Interviewer: The target is Protein D2 from Ascidiacea.

Target sequence: MESAWSKNELDQVEDCPKEQANVKFNDFHLNEIGQITTPTVVQNEPTVTWTTENGKLYSIFMTDPDAPSRAEPKFREWYHWGVINIPGTNIKEGQVVAEYVGAGPPEGTGLHRYVFLVYEQNEKVETSDKIGMVMKGRDTQKIQDIAKKYKLGCLVAAACFQAQYDDYVPLLYAKFQ

Starting binder: MSKAFVIFRSAARLAVGMLDNEEIRKAYRKAQRLLFEEGPDESESEEVIESAEKLLEVVERNR

Co-folded model of the target and the binder:
Amino acid sequence: MESAWSKNELDQVEDCPKEQANVKFNDFHLNEIGQITTPTVVQNEPTVTWTTENGKLYSIFMTDPDAPSRAEPKFREWYHWGVINIPGTNIKEGQVVAEYVGAGPPEGTGLHRYVFLVYEQNEKVETSDKIGMVMKGRDTQKIQDIAKKYKLGCLVAAACFQAQYDDYVPLLYAKFQ
Amino acid sequence: MSKAFVIFRSAARLAVGMLDNEEIRKAYRKAQRLLFEEGPDESESEEVIESAEKLLEVVERNR
């Protein structure tokens, strides 16, 4: 895992955790750090699992450090998904702080990295934070800063896929409110 | 929501299924590039707004 993390330059986002999170988009399994897929495949919220401890709460985030492009990432990081207070791996029972937005890389910007980060929580997080299906508030939102704001514990699992523009992307843009 | 993004979103909704039309695809690429380079949350740039308006015009003309 550490070798693939370094090869993909993911230290720009976070330190490498010990475990790769298990990420599945319908029939697509994310097996390798930096595996290439498409916006179409990842358009809907995935199933994600990781090793948990009984009685612990977890947070999961998905972030794009390559906004608007990897070459010139002036809006690093774009906040794609955030769920906190997750009991075990029951993400649906968690508190959504940023609604899932699938990969939406602009045409002509090449491959973007999309990084899943799972933190163990020290305690239940109390917040009214909520980003709906909107653009506002999602750019320049480094996950390390969000983890500090929520006083989260250790990063315990992560995963990464890459995607570039496909014909789903205009449909995604049309969904923003 | 920025004025440029509101216009772009409206045009993108109409352009769905029409992106094999070269004129529409060219206008879409320009509007998308300018919008995301400036930041879609802010729509103060006249150039970005005009590019989104052009996309909408081209889509409407080709319906």

Designer: All structures and binding effects discussed here are computed, not measured.

Interviewer: What happens with Phe36Trp, in the binder's second helix, plus Ile49Val in its third?

Designer: The modelled interface improves, and this mutant becomes the working design. Phe36 touches the target's Pro106 and Tyr173. Tryptophan keeps both, reaches Pro68, Phe75 and Trp78, and hydrogen-bonds to Tyr173. Its larger ring probably fills this aromatic pocket better. Position 49 makes no lasting contact either way, though the two effects aren't separated.

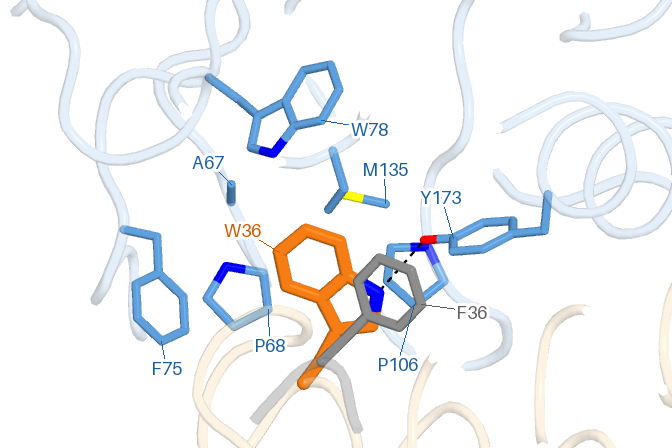
Phe36Trp near Pro68, Phe75, Trp78, Pro106 and Tyr173, with the old side chain gray, the new one orange and target residues blue. Each close-up shows one of several predicted models, with close polar atoms joined by dashes; the text goes by what most predictions agree on, which may be fewer bonds.

Interviewer: And Leu19Met with Gln32Lys?

Designer: The modelled interface deteriorates sharply, so both are dropped. Before, Leu19 in a binder loop touches the target's Pro170, while Gln32 in the second helix meets Pro106 and hydrogen-bonds to the Glu107 backbone. Afterwards the binder cannot be placed reliably, leaving no contacts to show which mutation is responsible.

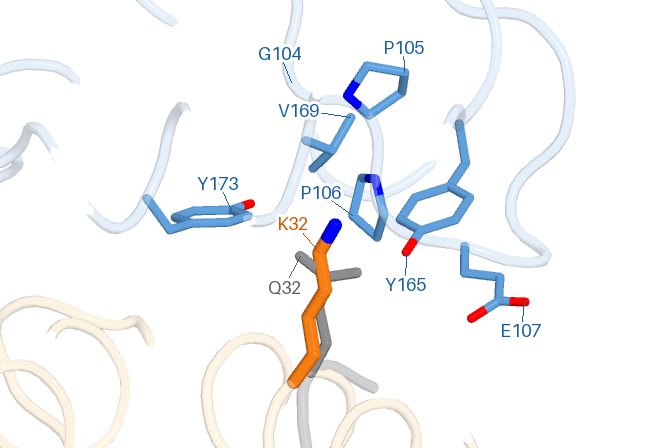
Gln32Lys beside the target's Pro106, Glu107 and Tyr173.

Interviewer: What about Arg29Tyr, in the second helix?

Designer: The modelled interface holds level, and Arg29 stays. Tyrosine still lies against the target's Glu107 but gives up the salt bridge, suggesting that this charge pair is dispensable.

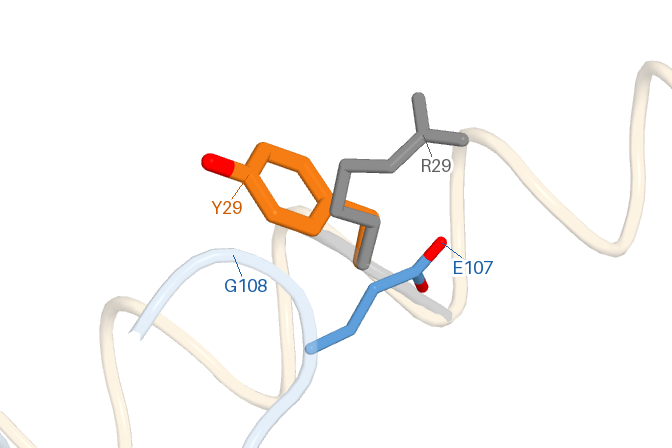
Arg29Tyr with the target's Glu107 and Gly108.

Interviewer: Val16Ile, in the loop after the first helix?

Designer: It leaves the modelled interface much the same, so valine remains. Both branched side chains touch the target's Leu171, and the extra carbon finds no new partner.

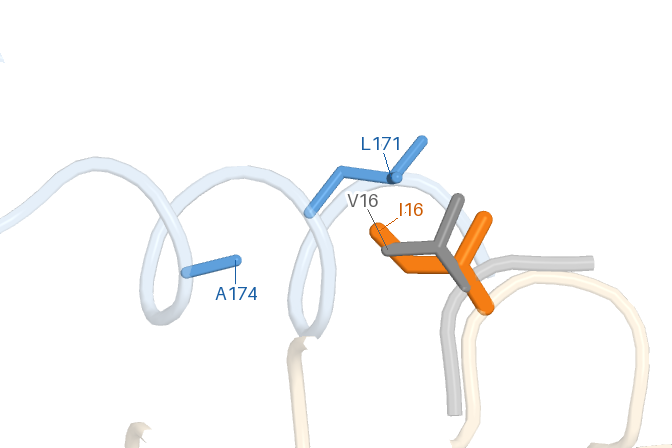
Val16Ile near the target's Leu171 and Ala174.

Interviewer: How does Glu42Val fare?

Designer: There is no real change in the modelled interface, and it isn't kept. Glu42, in the binder's second loop, sits near the target's similarly negative Asp139. Valine removes that pairing but makes no lasting contact. Any repulsion there seems minor.

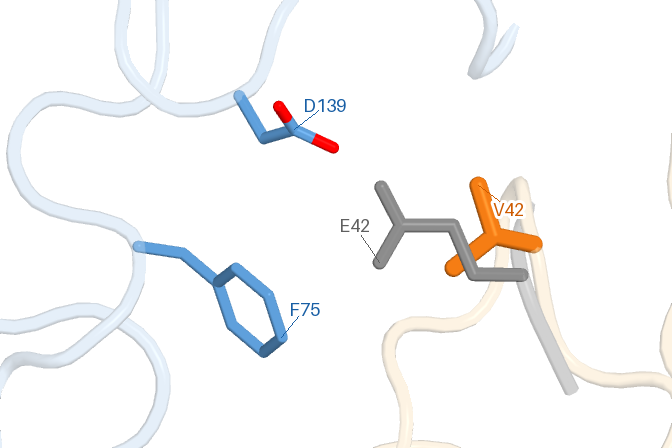
Glu42Val with the target's Phe75 and Asp139.

Interviewer: Take Arg25His and Arg29Asn together.

Designer: The modelled interface is about as good as before, and the working design stands. In the second helix, Arg25 forms salt bridges with the target's Glu107 and Asp167, and Arg29 with Glu107. Both replacements hydrogen-bond to Glu107 instead, so neutral polar groups apparently suffice at this acidic patch.

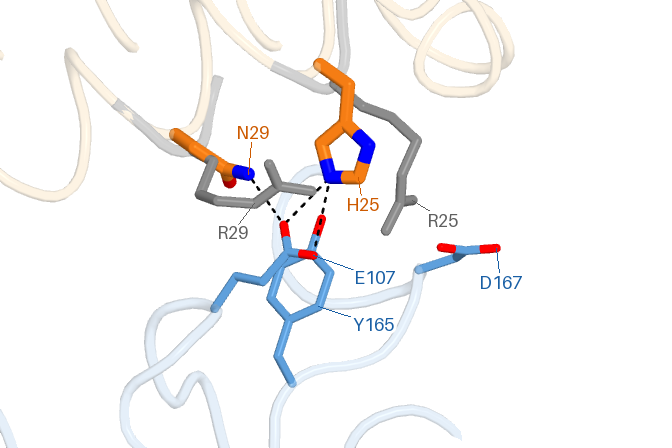
Arg25His and Arg29Asn near the target's Glu107, Tyr165 and Asp167.

Interviewer: What does Tyr28Phe do in that helix?

Designer: It improves the modelled interface and joins the working design. Tyrosine touches the target's Tyr165 and Pro170; phenylalanine keeps only Pro170, while the binder's Ala12 gains Tyr173 and its Leu19 gains Leu171. Shedding the hydroxyl may let the binder settle better against this nonpolar surface.

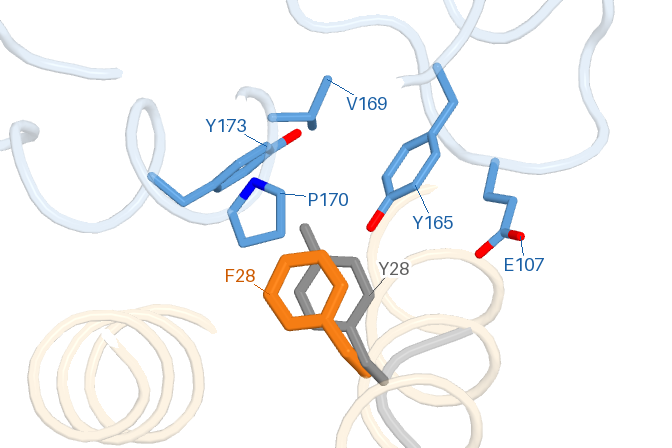
Tyr28Phe among the target's Tyr165, Val169, Pro170 and Tyr173.

Interviewer: And Ala12Trp, in the first helix?

Designer: The modelled interface deteriorates badly, so alanine stays. It nestles against the target's Tyr173 and Ala174, whereas tryptophan reaches only Pro170, which the binder's Leu19 loses. The space is probably too tight for so large a ring.

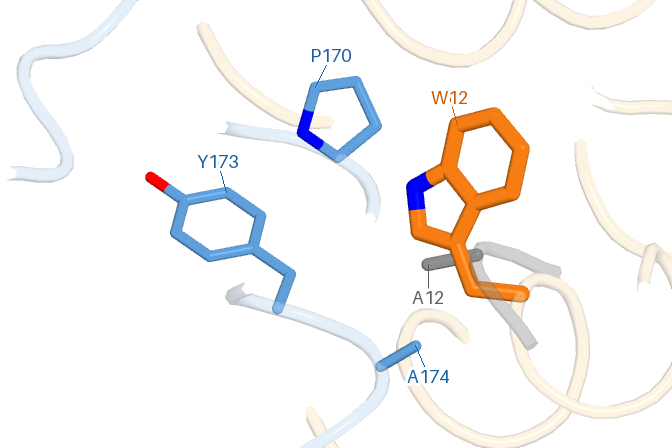
Ala12Trp by the target's Pro170, Tyr173 and Ala174.

Interviewer: A helical turn earlier, what about Phe8Leu?

Designer: Here the modelled interface improves greatly, and Leu8 is carried forward. Either residue touches the target's Tyr173, but with leucine the binder's Phe28 adds Tyr165 and Val169, and its Arg25 rests against Asp167. The smaller side chain plausibly lets the second helix seat more closely.

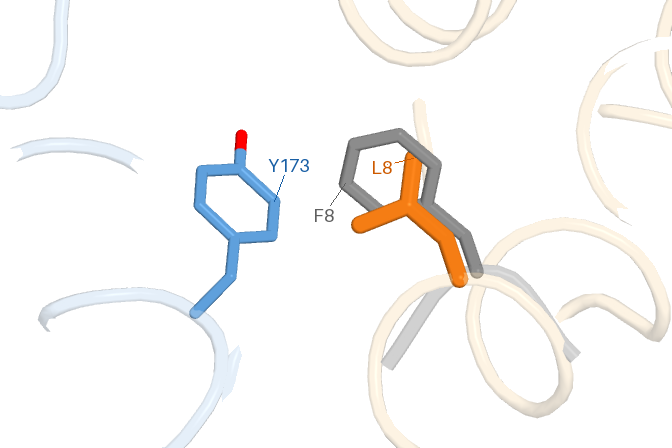
Phe8Leu next to the target's Tyr173.

Interviewer: What comes of Phe28Gly?

Designer: A steep deterioration of the modelled interface, and it is discarded. The ring spans the target's Tyr165, Val169, Pro170 and Tyr173, and glycine holds none of them. That likely leaves a cavity, and glycine also tends to destabilize helices.

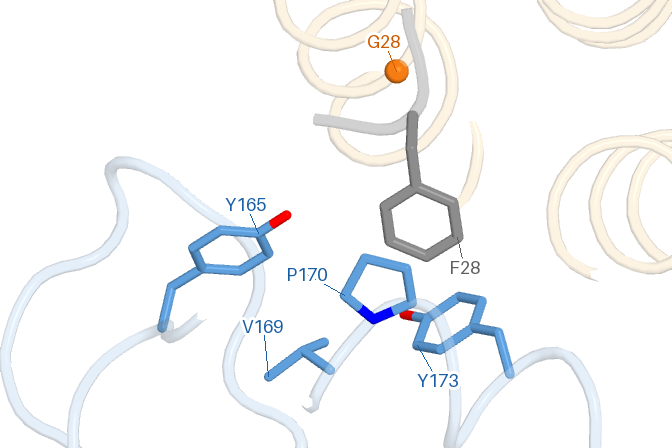
Phe28Gly with the target's Tyr165, Val169, Pro170 and Tyr173.

Interviewer: Glu60Arg, in the third helix?

Designer: The modelled interface is essentially unchanged, and Glu60 remains. Neither residue engages the target, which may be why reversing the charge matters so little.

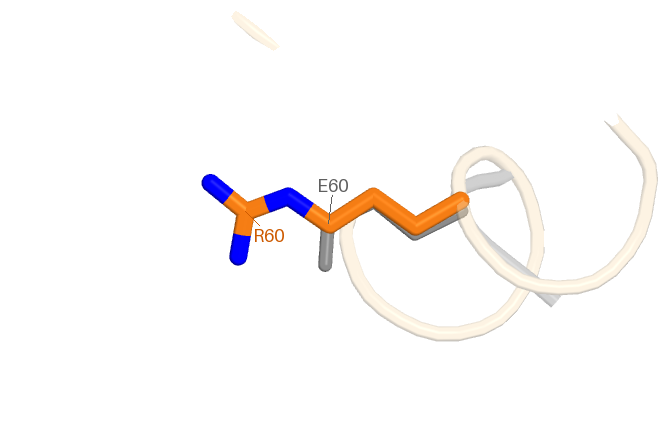
Glu60Arg, with no target residue close enough to draw.

Interviewer: How about Leu19Met with Phe28Met?

Designer: The pair makes the modelled interface deteriorate severely, and neither is kept. Met19 retains the target's Pro170 but loses Leu171. Met28 also retains only Pro170, giving up Tyr165, Val169 and Tyr173. Both lose nonpolar contact, so this mutant alone cannot divide the blame.

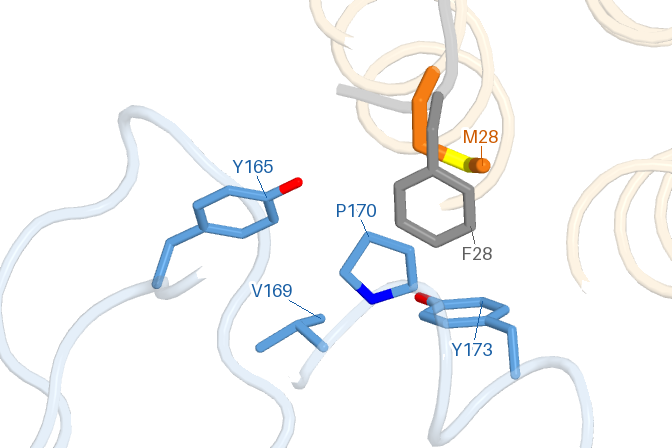
Phe28Met near the target's Tyr165, Val169, Pro170 and Tyr173.

Interviewer: And Arg25Lys with Ser43Ala?

Designer: With these the modelled interface improves, and both enter the working design. Lysine touches the target's Asp167 and forms a salt bridge with it, just as arginine does. Position 43, in the second loop, has no lasting contact before or after. The contacts don't explain the gain.

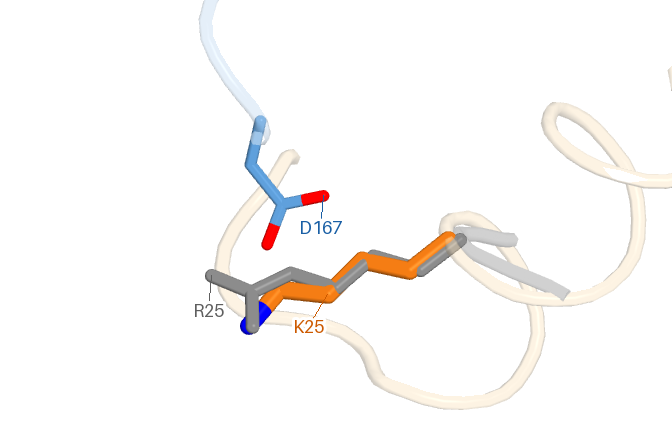
Arg25Lys beside the target's Asp167.

Interviewer: What does Phe28Met do alone?

Designer: The modelled interface deteriorates heavily, so Phe28 stays. Methionine again holds only the target's Pro170, showing that this mutation does damage without Leu19Met. A flexible chain apparently cannot cover the patch as a flat ring does.

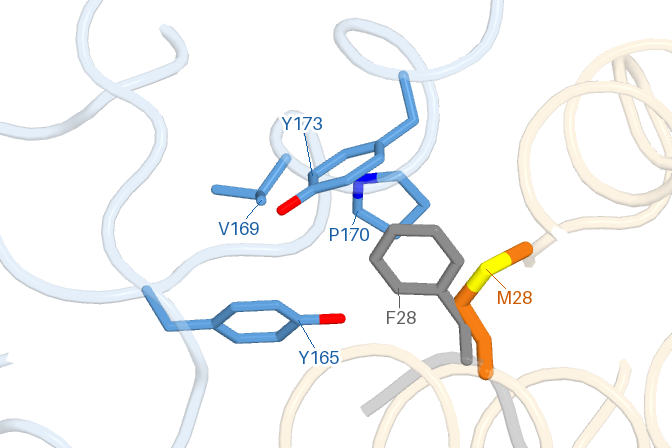
Phe28Met with the target's Tyr165, Val169, Pro170 and Tyr173.

Interviewer: What about Arg29Ile with Pro40Gly?

Designer: The modelled interface deteriorates, and both are left behind. Isoleucine keeps contact with the target's Glu107 and Tyr165 but loses the salt bridge Arg29 now makes with Asp167. In the second loop, Pro40 rests on the target's Met135, which glycine only grazes. Lost charge pairing or a looser loop could each contribute.

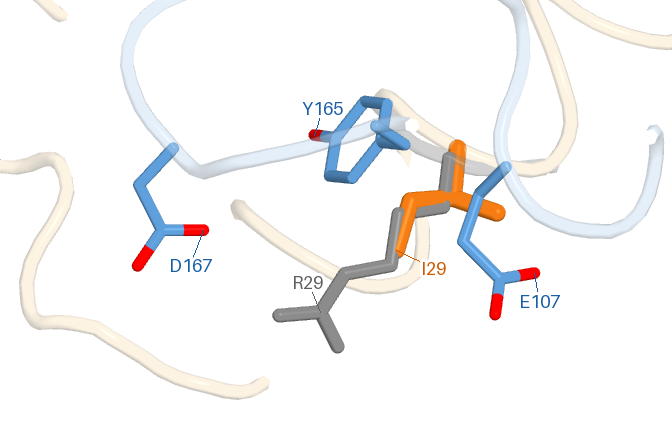
Arg29Ile near the target's Glu107, Tyr165 and Asp167.

Interviewer: And Arg13Ile with Gln32Asp?

Designer: The modelled interface deteriorates markedly, so the working design is retained. From the first helix, Arg13 hydrogen-bonds to the backbone of the target's Ala174 and Phe176; isoleucine merely touches Ala174. Asp32 keeps glutamine's contacts with Pro106 and Tyr173 but loses its hydrogen bond to the Gly104 backbone. Neither new side chain normally donates hydrogen bonds, which may explain the loss, though their shares are unknown.

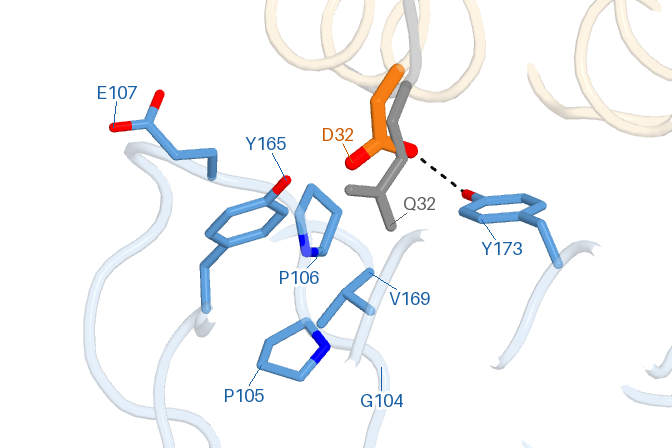
Gln32Asp among the target's Gly104, Pro106 and Tyr173.

Interviewer: Which design comes out best?

Designer: The one carrying Phe8Leu, Arg25Lys, Tyr28Phe, Phe36Trp, Ser43Ala and Ile49Val. Its modelled interface is greatly improved over the start and is predicted with confidence.

Final sequence: MSKAFVILRSAARLAVGMLDNEEIKKAFRKAQRLLWEEGPDEAESEEVVESAEKLLEVVERNR

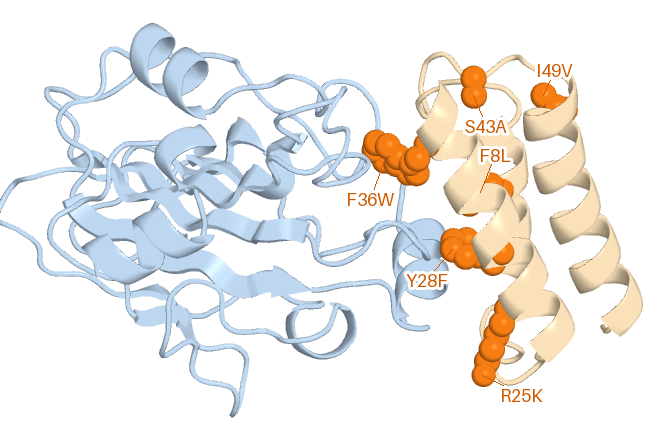
The final complex, with the target pale blue, the binder pale orange and side chains that differ from the start as orange spheres.

Interviewer: What does this target want from a binder?

Designer: The predictions favor well-fitted nonpolar side chains around the target's Tyr173. On the binder, that means phenylalanine at 28 across Tyr165, Val169 and Pro170, leucine at 8, and a small residue at 12. They also favor tryptophan at 36, in the pocket formed by Pro68, Phe75, Trp78 and Pro106, although it arrives alongside another mutation.

Paired mutations suggest, less firmly, keeping the binder's Arg13 and Gln32 as hydrogen-bond donors to the target's backbone, and Leu19 and Pro40 as nonpolar contacts. Lys25 and Arg29 complement the target's Asp167, though neutral polar residues do about as well in an earlier design. The mutations at 16, 42 and 60 offer little. The clearest things to avoid are bulk at 12 and trading the ring at 28 for glycine or methionine.